Student: What surface does this nanobody cover on its target, a cohesin domain-containing protein from unclassified Gemmatimonadota?

Target: MTMNAIRLTTLCLALMGCQDEPAPVTGPTPPPVQQGVAAYITVDNLNAAPGQSVRVRVEVQVGAQQNFKVGSYTGRLRFDPGKLEYKQENAINDGLRVANPLGAAHGEIRFAGASAMGFTTLVLYDGTFQVKAAGYAQGMQLTMEELSAALSLQNLQSQVRVNSQVFLSRTANH

Starting nanobody: QVQLVESGGGLVQVGGSLRLSCVVSGSVDINGIMGWYRQAPGKRREMVADIAADGNTTYAGSVKGRFTISRDNAKKTSYLQMNNVKPEDTGVYYCRLLLFRSYWGQGTQVTVSS

A model of the two together, with the target as the first chain:
């Protein structure tokens, strides 16, 4: 009895699948930024199947050598409406945020935010989409139209670099 | 074309009150963030208050508890109620609509006298 239980336990540990440890979701993550502001799209799953949901975020990194916070912004998220269907905006409890989904059937969501003292969370937009077809990440595009520092109101637009690569979210589904 | 027009500025005594208004005109949906900013002589423009279309607000620390931003979406108008004003509140007050881009008014002067 005890030897059989030990054998089953040992076998489950050796197979790893008995521990129900999921394979890690893998994919590119954004590189660190030293100066200026990097803006990019992240998703919680780069290879979700049709019918599954995906979280799509717009994120920024403020360069390590900079000493300002983002104070306000506007931007556009574009996607292929044949591959993604917009479902909802997800709340971010930091500053004021608005998204305008009127163009979602044409593959565009506009977003804006403002914070008096500057954002502490560097996620500018968070939305839930349903996958309709593979290749949805490849067709996504981000435009940052305005970006300003908090407090000083410095215009940061000339310092914004939008990375065209879609990255895996570092905090996906946690 | 979108225009923002401020009104209600003027001279106010220290400790007094003043209400600013900003009317948005033009063919634009104002489901964005409306705000008030100010610039004192010789200083950079600074944020005072913002209000989202759902009524959520945020304030600069220097005005919290003294100023109140509000909006009337049907009238496309934002308001800044300034109470217990101080000499450092003197400046030109600008309204902003933050939507697809920033739209700015031309400003209205507030002067706090002792």

Tutor: It covers a face of beta strands and nearby loops, where the target's hydrophobic L96 and V98 and small A112, G113 and A114 lie alongside polar S72, T74, N100 and E146. Numbering is sequential along each chain, with no antibody scheme. All structures and outcomes here are computed, not measured.

Student: The reference is the best design so far, initially the starting nanobody. What happens with G to W at position 32, I to M at 33, D to R at 50 and R to F at 96?

Tutor: That mutant ranks far worse and has no reliable pose. In the reference, binder I33 rests against target L96, V98, G113 and A114, and binder D50 against A114. Added bulk may crowd this patch, but no single swap can be blamed.

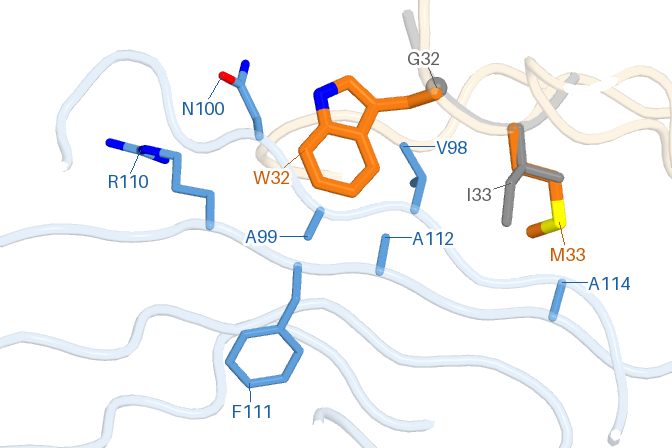
Swaps I to M at position 33 and G to W at 32 near target V98 and A114, with old side chains gray, new ones orange and target residues blue. Each close-up shows one of several predicted models, with close polar atoms joined by dashes; a bond that most other predictions lack is treated as absent in the text.

Student: And R to L at position 96 alone?

Tutor: It comes out far behind in the prediction. Binder R96, in CDR3, hydrogen-bonds to target S72. Leucine's side chain cannot, which may be why the pose becomes uncertain.

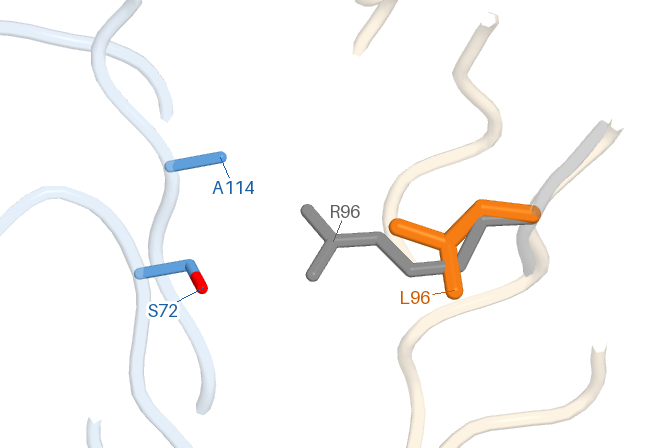
R to L at position 96, near target S72 and A114.

Student: What about T to S at position 57?

Tutor: It ranks better and becomes the reference. This CDR2 residue loses a methyl group but only grazes target L96 either way, so the contacts don't explain the gain.

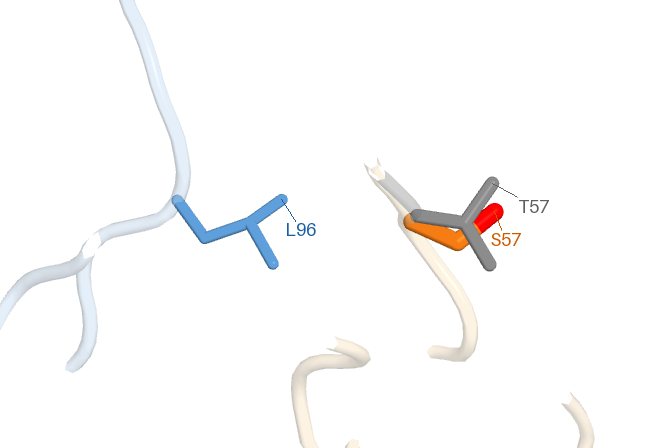
T to S at position 57, near target L96.

Student: F to P at position 100?

Tutor: The ranking is about level, so F stays. Binder F100 lies against target R110 and makes a backbone hydrogen bond to T74. Proline lacks that bond, but in a shifted pose it meets target V98, N100 and R110 through A112, perhaps offsetting the loss.

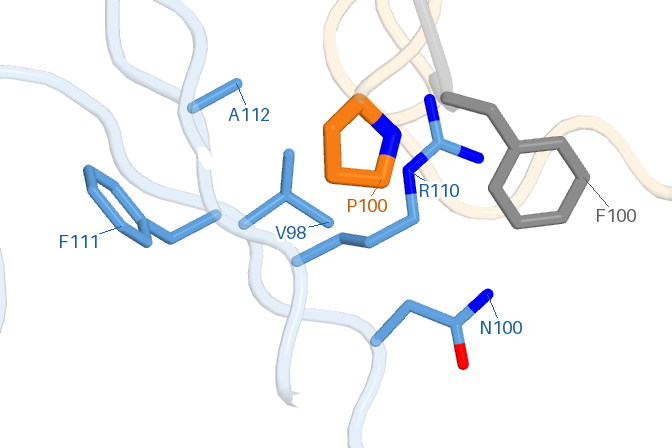
F to P at position 100, near target V98, N100 and R110.

Student: How about N to P at position 56, S to T at 57, L to N at 99 and S to T at 102?

Tutor: This one ranks worse. Binder T102 keeps one hydrogen bond to target E146 but loses the backbone one, and binder R96 lets go of target S72. Those losses may contribute, as may undoing the helpful swap at 57.

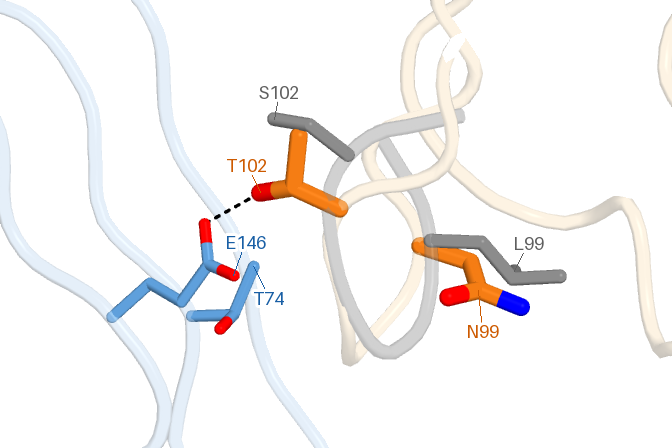
S to T at position 102 and L to N at 99, near target T74 and E146.

Student: D to S at position 29?

Tutor: It ranks about the same and is not kept. Binder D29, in CDR1, only brushes target N100 and L102, and serine makes no lasting contact, so little seems at stake.

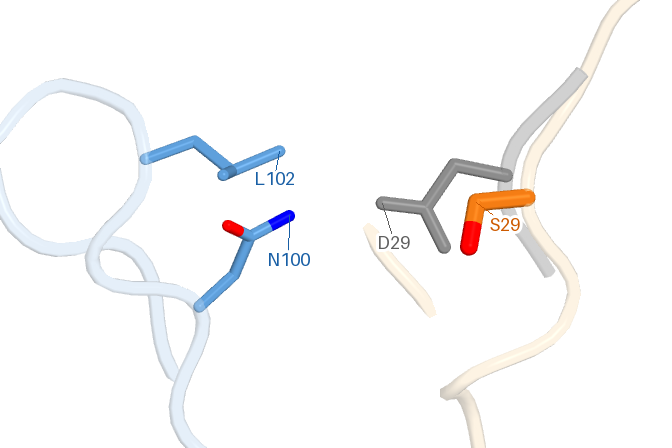
D to S at position 29, near target N100 and L102.

Student: L to I at position 99?

Tutor: The prediction hardly moves, and L stays. Both similar hydrophobic side chains merely skim target T74 and A112.

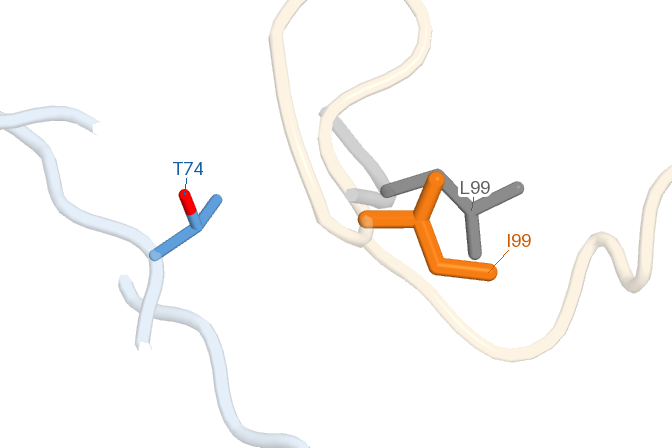
L to I at position 99, near target T74.

Student: What of A to P at position 52, T to P at 58, R to T at 96 and L to Q at 98?

Tutor: The mutant falls far behind, with no dependable pose. It replaces binder T58 against target L96, binder R96 bonded to target S72, and binder L98 against target T74 and A112. Prolines might also distort CDR2, though replacing R96 alone is already costly.

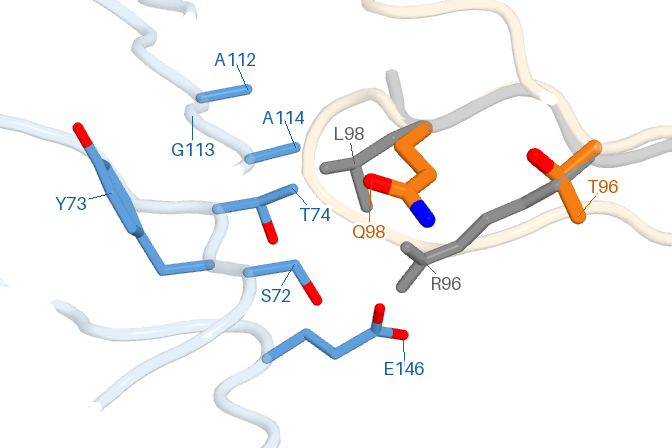
L to Q at position 98 and R to T at 96, near target S72, T74 and A112.

Student: I to L at position 33, N to L at 56, L to N at 98 and R to Y at 101?

Tutor: It ranks far worse and cannot be placed with confidence. Binder N56 and R101 hardly reach the target, whereas I33 and L98 sit against its strands. Reshaping one hydrophobic anchor and making the other polar is a plausible cause.

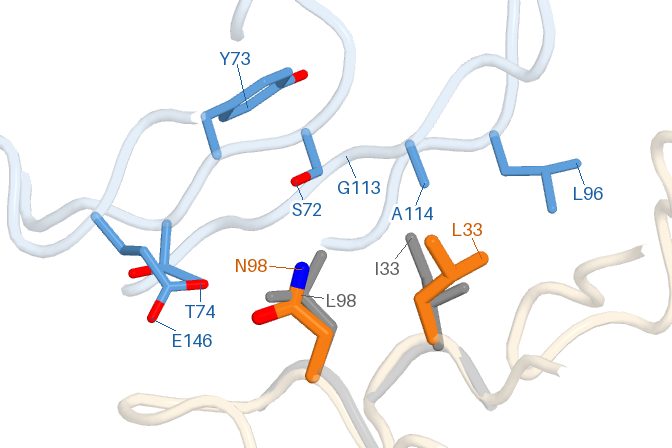
I to L at position 33 and L to N at 98, near target T74, L96 and A114.

Student: I to V at position 51, Y to H at 59, L to F at 98 and S to K at 102?

Tutor: These come out far behind too, without a trustworthy pose. The first two positions make only glancing contact. Phenylalanine may be too large against target T74 and A112, and lysine, despite its complementary charge, may not replace serine's bonds to target E146.

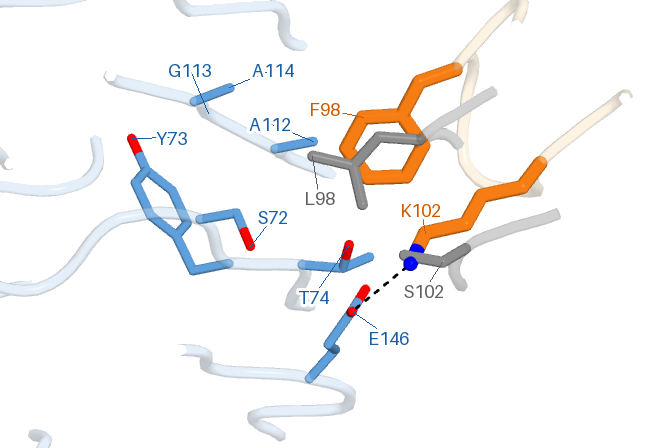
L to F at position 98 and S to K at 102, near target T74, A112 and E146.

Student: R to D at position 101?

Tutor: It ranks far worse. Binder R101 only grazes target T74 and E146, yet with aspartate there, neighboring S102 loses both bonds to E146. The new negative charge probably repels that glutamate, and extra CDR2 contacts don't compensate.

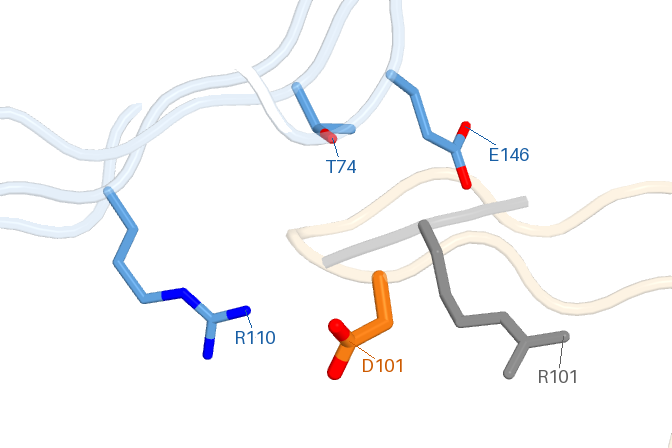
R to D at position 101, near target T74, R110 and E146.

Student: T to E at position 58?

Tutor: This comes out ahead and joins S57 in the reference. Threonine rests on target L96; glutamate keeps that contact, reaches G95 and hydrogen-bonds to the backbone of A116. Its carboxylate seems well placed to accept that bond. Binder I33, A52 and F100 also gain contacts.

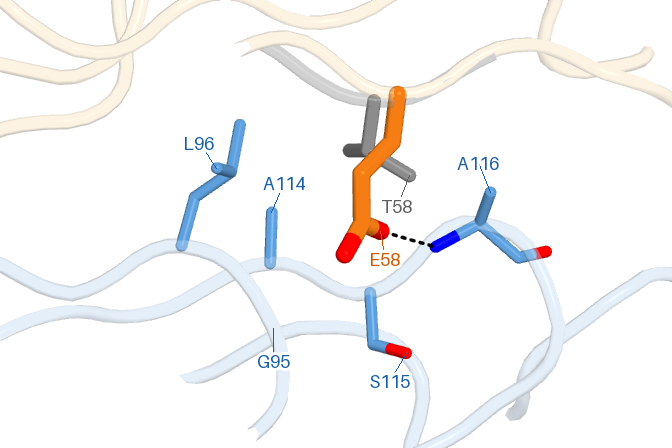
T to E at position 58, near target G95, L96 and A116.

Student: N to L at position 56?

Tutor: It is roughly a tie, so N stays. Leucine settles against target L96, which asparagine only brushes, but binder A52 loses its hold there, suggesting an even trade.

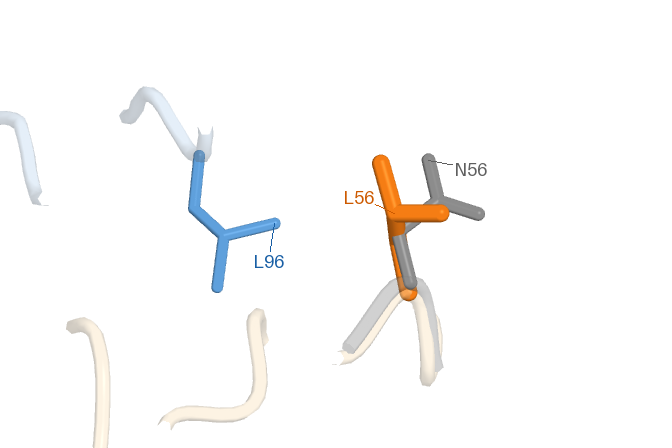
N to L at position 56, near target L96.

Student: E to D at position 58?

Tutor: The two rank about equally, and E remains. Aspartate trades packing at target G95 for A116 while keeping the L96 contact and the backbone bond. The carboxylate seems to matter more than the length.

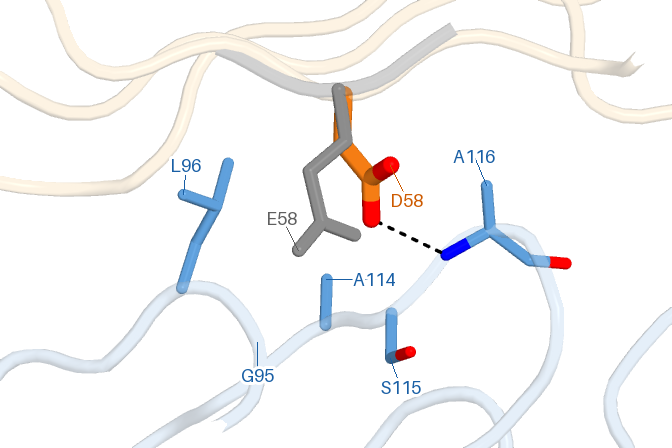
E to D at position 58, near target G95, L96 and A116.

Student: What does D to S at position 29 do in this reference?

Tutor: Again the ranking is essentially unchanged, and D stays. The faint contact with target N100 and L102 disappears, with nothing replacing it.

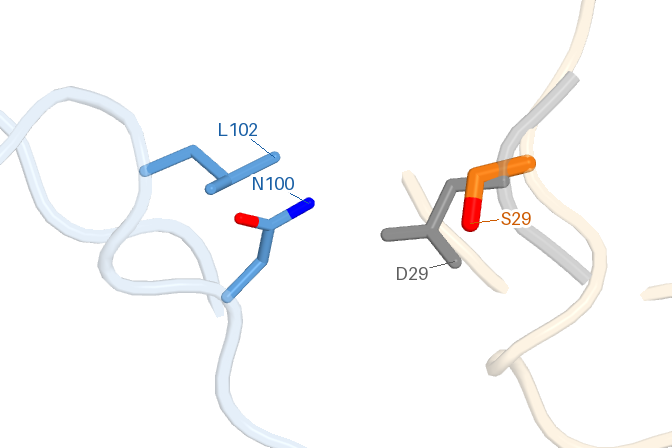
D to S at position 29, near target N100 and L102.

Student: D to I at position 50, Y to W at 59, L to G at 99 and S to Y at 102?

Tutor: That ranks far worse. Binder I50 gains packing against target L96, A114 and S115, and binder R96 forms a salt bridge with target E146. But binder Y102 only leans on E146, and binder F100 loses its backbone bond to target T74. The lost hydrogen bonds may outweigh the gains.

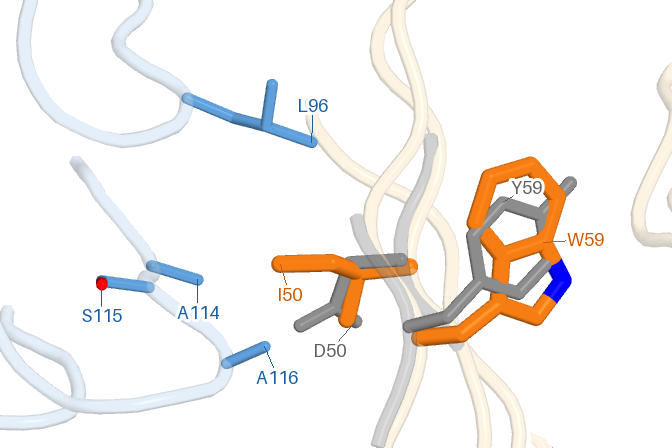
D to I at position 50 and Y to W at 59, near target L96, A114 and A116.

Student: D to M at position 50, Y to L at 59, F to S at 100 and S to W at 102?

Tutor: The prediction puts it far behind. Methionine covers target A114 through A116, but serine gives up phenylalanine's packing against target N100 and R110, and tryptophan touches E146 without hydrogen bonding. Again, packing at binder position 50 seems unable to rescue CDR3.

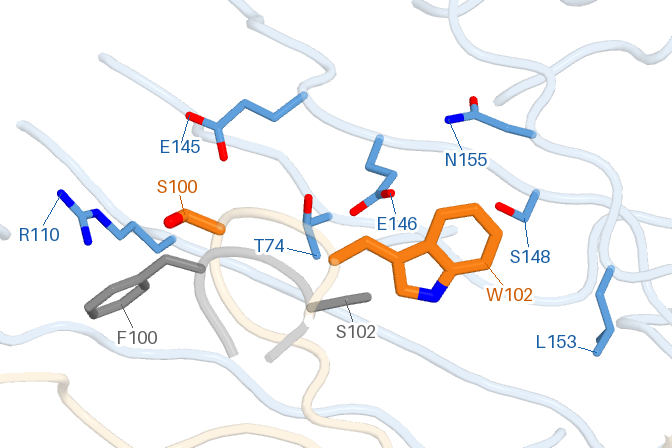
F to S at position 100 and S to W at 102, near target T74, R110 and E146.

Student: V to I at position 28, D to S at 29, I to N at 30 and A to L at 52?

Tutor: It ranks better and becomes the reference. Binder L52 offers target L96 a larger hydrophobic partner. Positions 28 and 30 still make no lasting contact, but binder S29 now hydrogen-bonds to target N100, and binder N31 meets target V98 and bonds to the backbone of A99. Binder F100 moves its backbone bond from target T74 to R110. Since S29 alone changes little, the gain appears to need at least one of its companions.

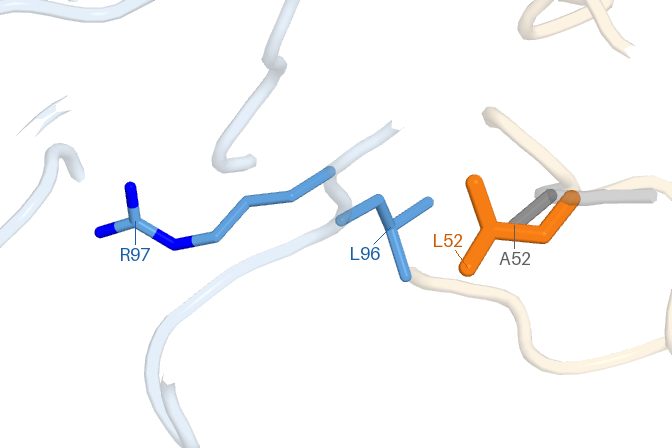
A to L at position 52, near target L96 and R97.

Student: Which design is best overall?

Tutor: That one, carrying I28, S29, N30, L52, S57 and E58. It ranks far better than the start, with a confidently predicted interface.

Final nanobody: QVQLVESGGGLVQVGGSLRLSCVVSGSISNNGIMGWYRQAPGKRREMVADILADGNSEYAGSVKGRFTISRDNAKKTSYLQMNNVKPEDTGVYYCRLLLFRSYWGQGTQVTVSS

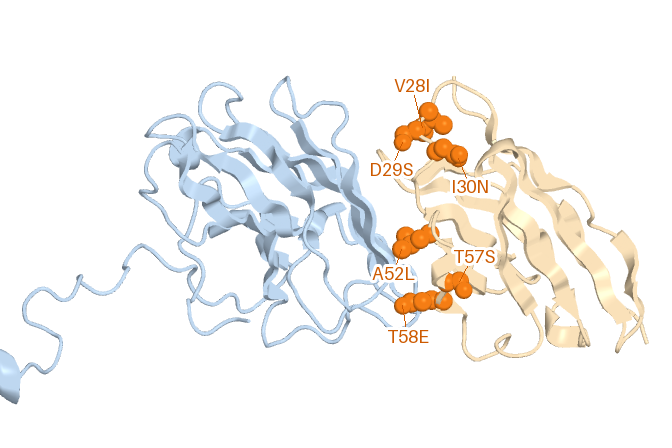
The final complex, with the target pale blue, the binder pale orange and side chains that differ from the start as orange spheres.

Student: So what does this target want from a binder?

Tutor: The predictions favor hydrophobic side chains over its strands: binder I33 and L52 around target L96, and binder L98 over target T74 and A112. Binder F100 covers target N100 and R110, though proline is tolerated. Framework Y37 and R45 meet target L153, and framework M47 meets target A116.

Around these, they favor hydrogen-bonding partners: an acidic residue at binder position 58 for the target's A116 backbone, a small serine at 102 for target E146, and binder S29 and N31 for target N100 and A99. Serine at 57 is preferred for unclear reasons.

They disfavor aspartate at binder position 101 and leucine in place of R96, even though that arginine's bond is not among the final design's main contacts. Bulky residues at 102 and polar or aromatic ones at 98 also look risky, but that evidence comes only from combined swaps.